The target is a YraN family protein from an unclassified Glaciecola.

Target sequence: MLSNQYLASNRGYTAEQKAKSYLEQHSLVFIEQNFKSKVSEIDLIMRDQEQLVFVEVKFRKNASHGSAAEQFTKSKRNKLEKAIYYYLLKNKLNAFHTSFRIDVVAIDAEKVNWIKNV

Starting nanobody, numbered sequentially along the chain: QVQLVETGGGLVQAGGSLRLSCVASGGTSGLMLMGWFRQAPGKERDFVAGIALINDATYYQDSVKGRFTISRDNAKNTVYLQMNSLKPEDTAVYYCKAERVFATPGRPKLSVWGRGTLVTVSS

Structure prediction before any mutation:
Amino acid sequence: MLSNQYLASNRGYTAEQKAKSYLEQHSLVFIEQNFKSKVSEIDLIMRDQEQLVFVEVKFRKNASHGSAAEQFTKSKRNKLEKAIYYYLLKNKLNAFHTSFRIDVVAIDAEKVNWIKNV
Amino acid sequence: QVQLVETGGGLVQAGGSLRLSCVASGGTSGLMLMGWFRQAPGKERDFVAGIALINDATYYQDSVKGRFTISRDNAKNTVYLQMNSLKPEDTAVYYCKAERVFATPGRPKLSVWGRGTLVTVSS
């Protein structure tokens, strides 16, 4: 049990680190990871020049379908959006003056599929 | 189509109060932000106050903090701006804005302005 739990935790951590490194190689600047709210968590928070980028990291096949709509259930999308607005509030950022977007980084063990502005 | 209608503008003496209303109609599902901007003659349109519809977080321009209060009535799809202790410098056309900031391919972000309501504050 501990080894299985440890391996699953390491795989999730590796996917987030791979996504972070991939985005940094494409000139995004890292701000924060694993921001938690009561209802949801934001996996990665990056900056693309002046724009905040909230990143959902996904593991496996769903990325190969390519549709941004298929990346989120309605419930998960609502929870992520709530987490984003709590992040803006906590950091004293005015939502009307803050440019931001949501990206998905889908990782198969060998491949990274970066889907912008979902 | 989302449409925004502002009401409540008018002429008021300095130190007075006004309450603006912005009623949203049409496909209002998924709106995330509503707020007020103002444009004085010869100036750019400036942010005044806003509210995030998902969590009721409020935002204010520094010059109006303590004098203006933004609120909403979910049942009526209405956002209000209570303006107290008005000054001649608050004279402007006040515009309501609404946004849906989540975009997907084929479903772009939405940003909609109202027609504006004139507020004139006399000295």

Nothing here is measured in a lab; structures and outcomes alike are computed predictions.

Do phenylalanine in place of the binder's Ala52 (CDR2) and alanine in place of Glu99 (CDR3) compromise predicted binding relative to the starting design? No, they roughly match it. The starting design has no reliable placement on the target. In the variant, Phe52 lies against the target's Tyr85, Leu89 and Ala95, and Ala99 against its Phe96. These plausible nonpolar contacts bring no clear gain, so the starting design remains the working design.

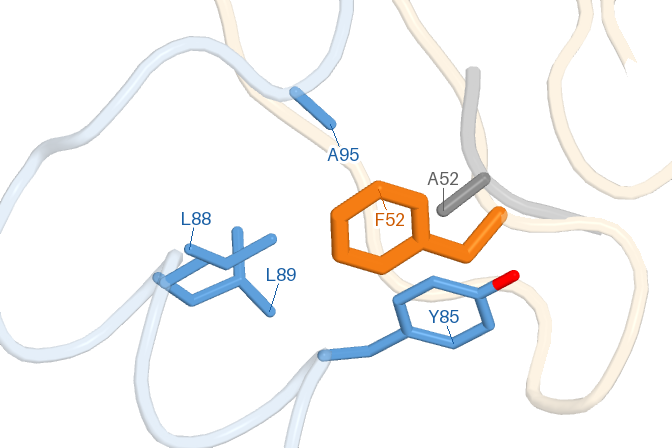
Phenylalanine in place of Ala52 near the target's Tyr85, Leu89 and Ala95, with the old side chain gray, the new one orange and target residues blue. These views use one predicted model apiece and draw its polar contacts as dashes; the discussion ignores those that don't recur across predictions.

I only have budget for variants predicted to improve binding. Does lysine in place of Tyr59, in CDR2, qualify? It doesn't; predicted binding goes down. The substitution trades an aromatic ring for a flexible, charged chain, but neither version docks convincingly, so contacts cannot explain the drop. Tyr59 stays.

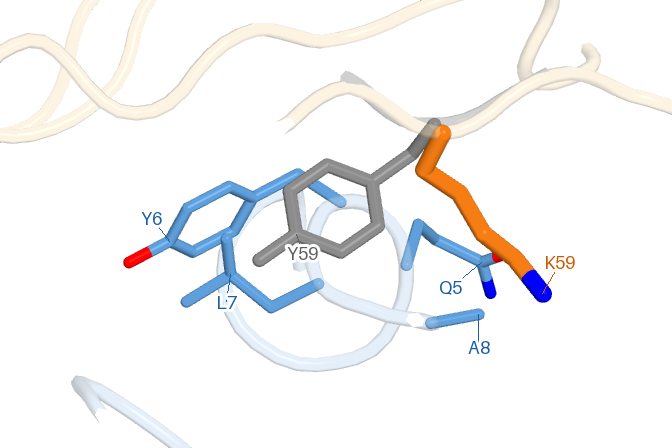
Lysine in place of Tyr59, with the old binder laid onto the new pose and the target's Gln5, Tyr6, Leu7 and Ala8 drawn.

How do asparagine in place of Met32 (CDR1) and alanine in place of Glu99 change predicted affinity? They probably raise it a great deal. The binder now takes up a defined position, with the backbone of Asn32 hydrogen-bonding to the target's Tyr85 and Ala99 resting against its Phe96. Removing a charge beside that aromatic ring may help, but Ala99 also featured in the first trial without a gain, and neither substitution is tested alone. Both enter the working design.

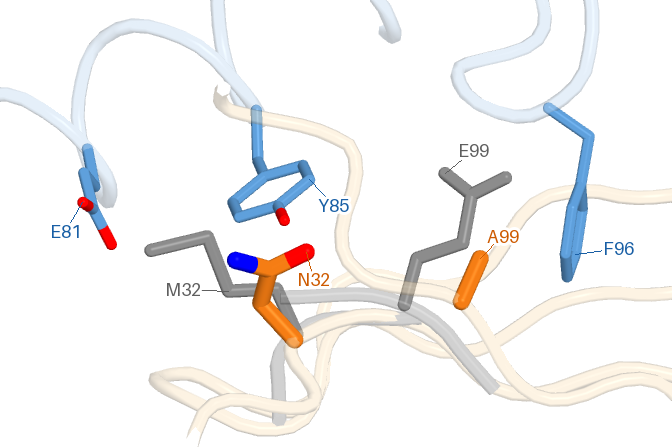
Asparagine in place of Met32 and alanine in place of Glu99, with the target's Glu81, Tyr85 and Phe96.

Is leucine in place of Tyr59 expected to increase affinity? No; little change is expected. The binder's tyrosine lies against the target's Leu89 and Ala95, whereas leucine touches Asn94 in the target's loop. A hydrogen bond from the binder's Asn55 to the backbone of the target's Lys82 also disappears. The position seems to tolerate a smaller nonpolar side chain without profiting from it, and the working design is unchanged.

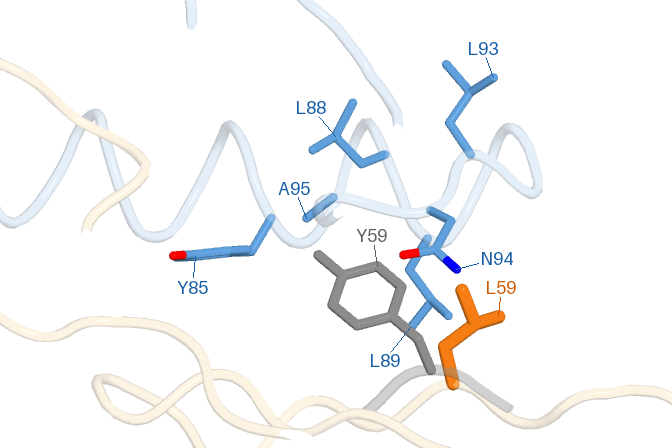
Leucine in place of Tyr59, with the target's Leu89, Asn94 and Ala95.

Is predicted binding worse or better with glutamate in place of Leu33, in CDR1? Much worse. Leucine nestles against the target's Ala95 and Phe96, and with glutamate the binder has no dependable placement. The likely reason is that a carboxylate must give up water to sit on this nonpolar patch and gets little in return. Leu33 is retained.

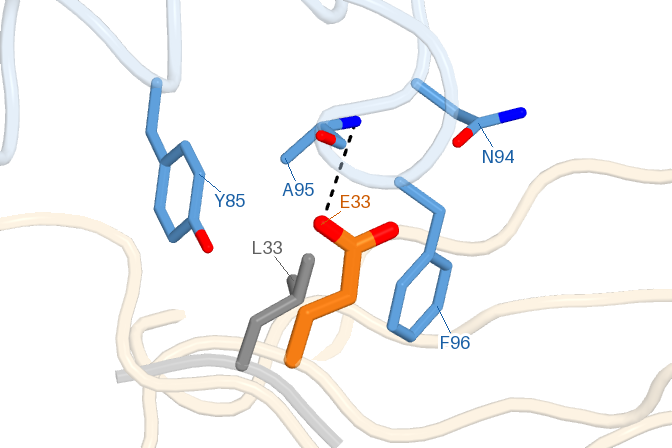
Glutamate in place of Leu33, with the target's Tyr85, Ala95 and Phe96.

If isoleucine in place of Ala57 (CDR2) and asparagine in place of Ala103 (CDR3) were the only differences from the working design, would predicted binding remain the same? No, it would increase. Ala57 only grazes the target's Tyr85, while the larger isoleucine reaches Tyr85, Tyr86 and Leu89 along the target's helix. Ala103 hardly meets the target's Asn117 and Val118, while Asn103 rests on Asn117 and hydrogen-bonds through its own backbone to the target's Arg77. Either could account for the gain, which comes despite the loss of the bond from the binder's Asn55 to the target's Lys82 backbone. Both are carried forward.

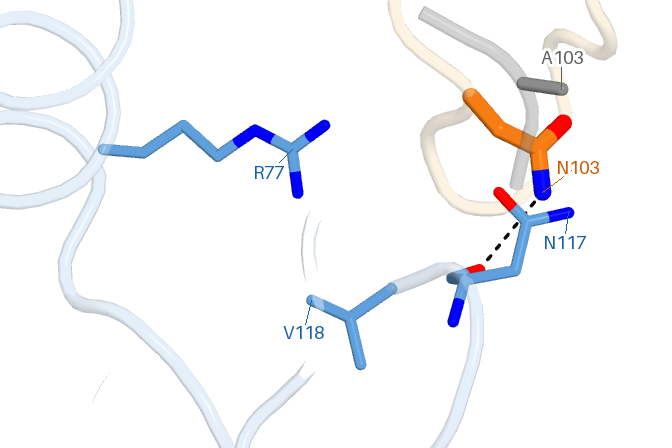
Asparagine in place of Ala103, with the target's Arg77, Asn117 and Val118.

Do serine in place of Leu33 and leucine in place of Tyr59 compromise predicted binding relative to the working design? No, they about match it. Serine gives up the target's Ala95 but keeps Phe96 and hydrogen-bonds to Tyr85, while the binder's Val101 picks up Ala95. Leu59 exchanges tyrosine's contact with the target's Leu89 and its bond to the Tyr85 backbone for contacts with Lys92, Leu93 and Asn94. Position 33 can evidently hold a small polar residue in this setting, perhaps because the hydroxyl finds a partner. Neither substitution is adopted.

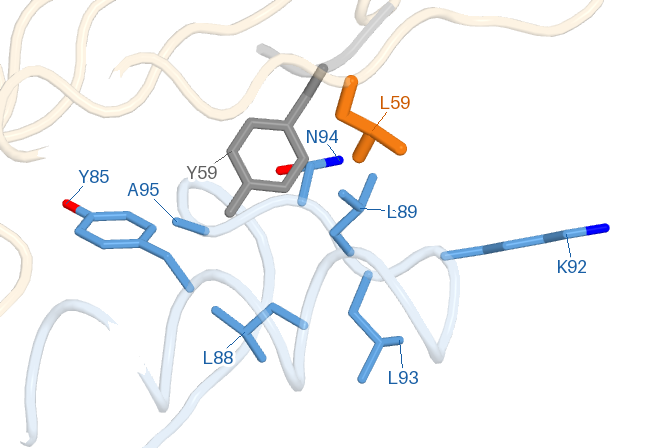
Leucine in place of Tyr59, with the target's Leu89, Lys92, Leu93 and Asn94.

With budget only for predicted improvements, do tyrosine in place of Asn32 and threonine in place of Leu33 qualify? They don't; predicted binding falls sharply. The binder no longer settles reliably on the target, where before Asn32 bonded through its backbone to the target's Tyr85 and Leu33 covered Ala95 and Phe96. A bulky ring or a side chain branched near the backbone might distort CDR1, but the trial cannot separate the two. Both are dropped.

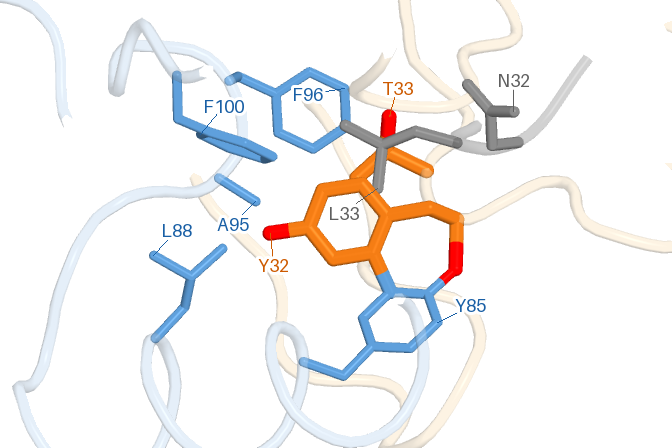
Threonine in place of Leu33 and tyrosine in place of Asn32, with the target's Tyr85, Ala95 and Phe96.

How does proline in place of Ile57 change predicted affinity? It probably lowers it. Isoleucine spans the target's Tyr85, Tyr86 and Leu89, whereas proline touches only Tyr85. The binder's Tyr59 also loses its hydrogen bond to the target's Tyr85 backbone. Proline's shorter reach and constrained backbone may both loosen the fit of CDR2 against the helix, and Ile57 stays.

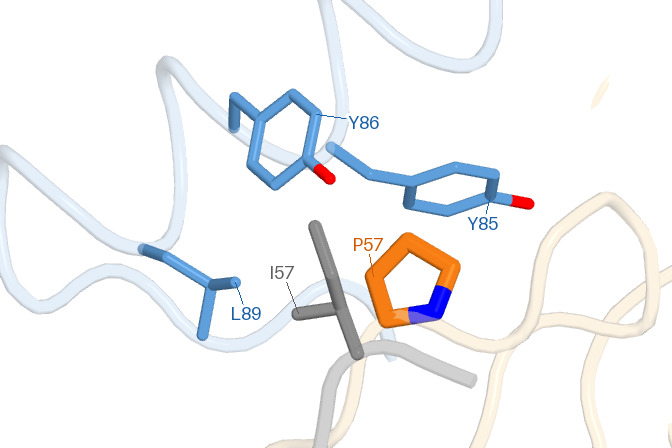
Proline in place of Ile57, with the target's Tyr85, Tyr86 and Leu89.

Are alanine in place of Gly50 (CDR2) and leucine in place of Val101 (CDR3) expected to increase affinity? No; about the same affinity is expected. Alanine's methyl group meets the target's Phe96, which glycine scarcely reaches. Leucine keeps valine's contact with the target's Phe100 and adds Tyr85. There seems to be room for the extra nonpolar bulk but no clear reward, so the working design stands.

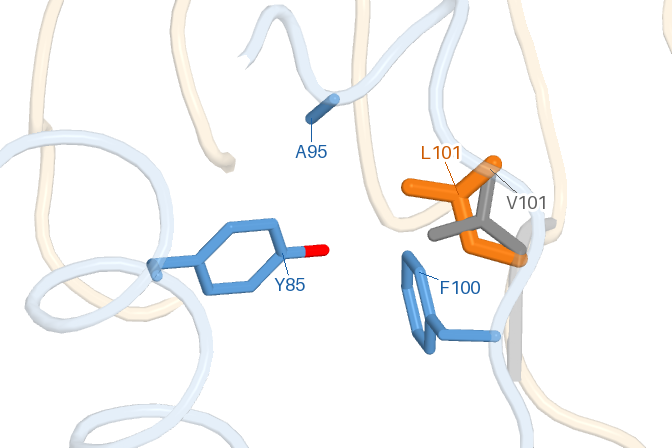
Leucine in place of Val101, with the target's Tyr85, Ala95 and Phe100.

Is predicted binding worse or better with arginine in place of Asn55 (CDR2) and isoleucine in place of Val101? Neither; it is essentially unchanged. Arginine lies against the target's Lys82, as asparagine does, but brings two positive charges close together. Isoleucine adds the target's Tyr85 to the existing Phe100 contact, while the binder's Asn103 slips off the target's Asn117. Gains and losses may cancel, or each may be small. Neither substitution is kept.

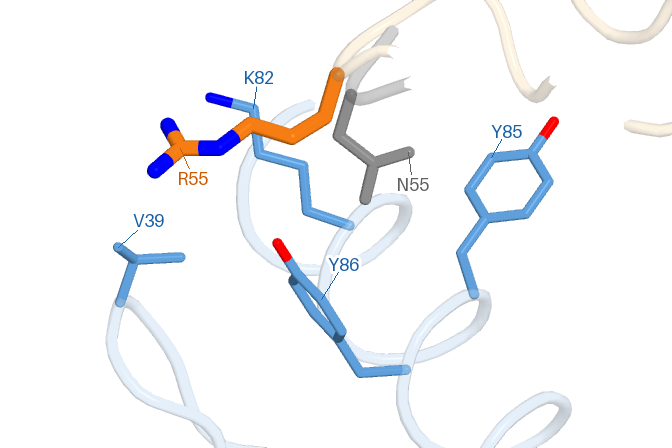
Arginine in place of Asn55, with the target's Lys82, Tyr85 and Tyr86.

If aspartate in place of Asn55 and methionine in place of Val101 were the only differences, would predicted binding remain the same? No, it would decrease. Aspartate stays against the target's Lys82 and gains a hydrogen bond to Tyr86, and methionine still touches the target's Phe100. These contacts don't explain the decline, though the binder's Asn32 does lose its backbone bond to the target's Tyr85. Placing an opposite charge by a lysine evidently guarantees nothing, and the pair is set aside.

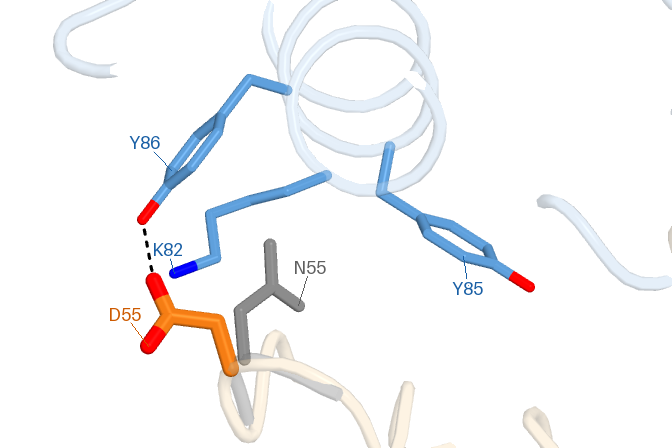
Aspartate in place of Asn55, with the target's Lys82, Tyr85 and Tyr86.

Does arginine in place of Pro105, in CDR3, compromise predicted binding? No, it's an improvement. Neither residue touches the target consistently, so the effect is presumably indirect, perhaps because removing proline lets the loop relax. The binder's Asn32 trades its backbone bond to the target's Tyr85 for a hydrogen bond to Glu81. The binder's Leu33 and Ile54 gain contact with the target's Tyr85 and Glu81 respectively, while its Phe102 leaves the target's Ile84 and Tyr85. Arg105 joins the working design.

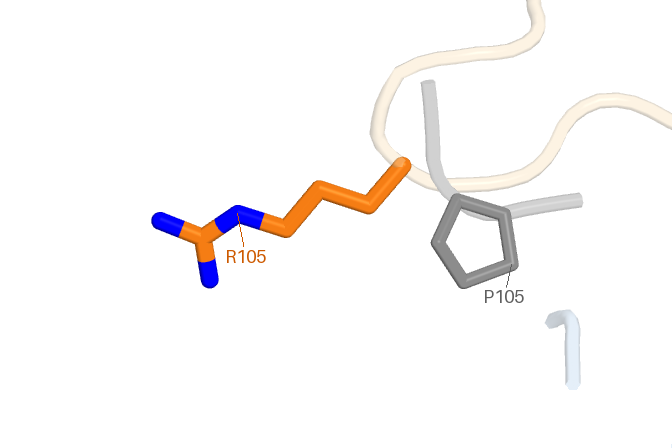
Arginine in place of Pro105, with the old binder laid onto the new pose and no target residue close enough to be drawn.

If my budget covers only predicted gains, do asparagine in place of Leu33 and alanine in place of Lys97 (CDR3) qualify? They don't; predicted binding drops steeply. Both original side chains lie against the target's Phe96, and Leu33 also meets its Tyr85 and Ala95. Without them, no trustworthy placement emerges. Stripping cover from two sides of Phe96 is a plausible cause, though either substitution might suffice. The working design keeps Leu33 and Lys97.

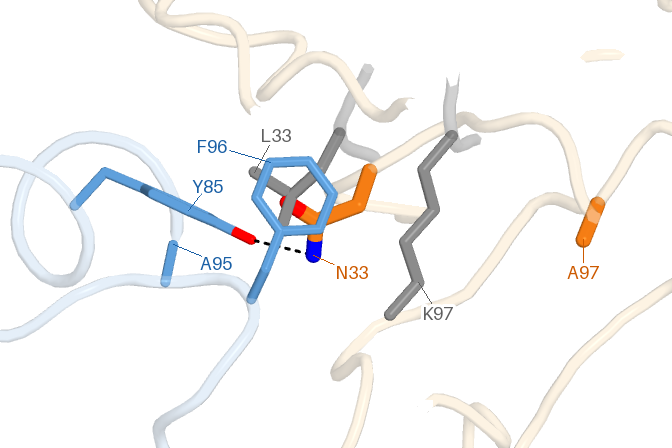
Asparagine in place of Leu33 and alanine in place of Lys97, with the target's Tyr85, Ala95 and Phe96.

How does phenylalanine in place of Ala52, now on its own, change predicted affinity? It probably raises it. Alanine touches only the target's Tyr85, while the ring also reaches Leu89 and Ala95, apparently filling nonpolar space between helix and loop. The binder's Tyr59 now touches and hydrogen-bonds to the target's Asn94, and its Phe102 regains the target's Ile84. In exchange, the binder's Leu33 and Ile57 leave the target's Tyr85, and Asn55 lacks a bond to the target's Lys82 backbone. Phe52 made the same contacts in the first trial without a gain, so its value seems to depend on the surrounding residues. It is carried forward.

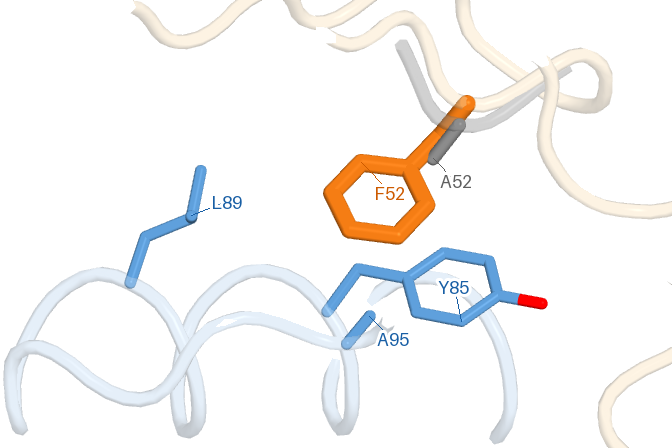
Phenylalanine in place of Ala52, with the target's Tyr85, Leu89 and Ala95.

Is phenylalanine in place of Lys97 expected to increase affinity? No; a large decrease is expected. Lysine lies against the target's Phe96, and with phenylalanine the binder has no well-defined position. Lysine's slender chain and positive tip can both suit an aromatic face, whereas a rigid ring may not fit here. That reading also agrees with the drop in the trial that included Ala97. Lys97 stays.

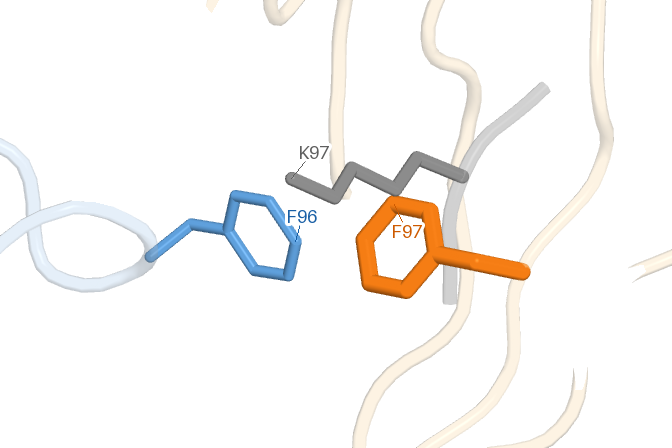
Phenylalanine in place of Lys97, with the target's Phe96.

The best design overall carries Asn32, Phe52, Ile57, Ala99, Asn103 and Arg105. It has a confidently modelled interface and is predicted to bind far better than the starting design.

Final sequence: QVQLVETGGGLVQAGGSLRLSCVASGGTSGLNLMGWFRQAPGKERDFVAGIFLINDITYYQDSVKGRFTISRDNAKNTVYLQMNSLKPEDTAVYYCKAARVFNTRGRPKLSVWGRGTLVTVSS

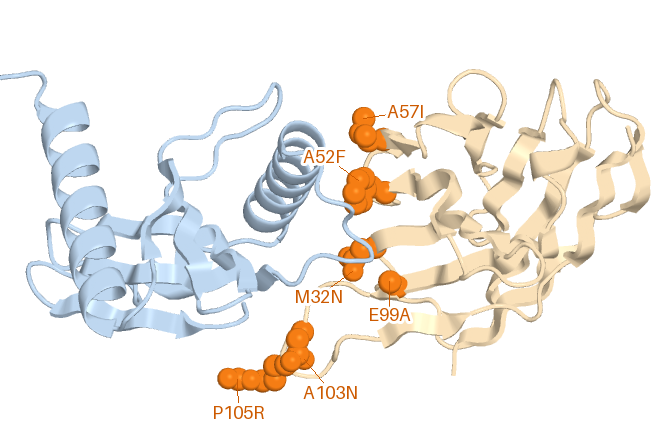
The whole final complex, with the target pale blue, the binder pale orange and side chains that differ from the start as orange spheres.

What does this target want from a binder? The predictions favor largely nonpolar cover for its helix around Tyr85 and the loop holding Phe96. The binder's Leu33, Lys97 and framework residues Phe37 and Phe47 surround that Phe96. CDR2 follows the helix, favoring an aromatic ring at 52 and sizeable nonpolar side chains, with Ile54 and Ile57 in the final design. In CDR3, Val101 meets the target's Phe100, and Phe102 reaches from the helix to the target's strand residues Phe100 and Ile102. Asn32 and Tyr59 supply hydrogen bonds to the target's Glu81 and Asn94, and arginine is preferred to proline at 105 without any steady contact of its own.

The predictions disfavor glutamate at binder position 33, proline at 57 and phenylalanine at 97. They also argue against the pairs Tyr32 with Thr33, Asn33 with Ala97, and Asp55 with Met101. Extra bulk at 50 and 101 brings no predicted benefit in the combinations tried, so an added contact alone is not enough reason to keep a substitution.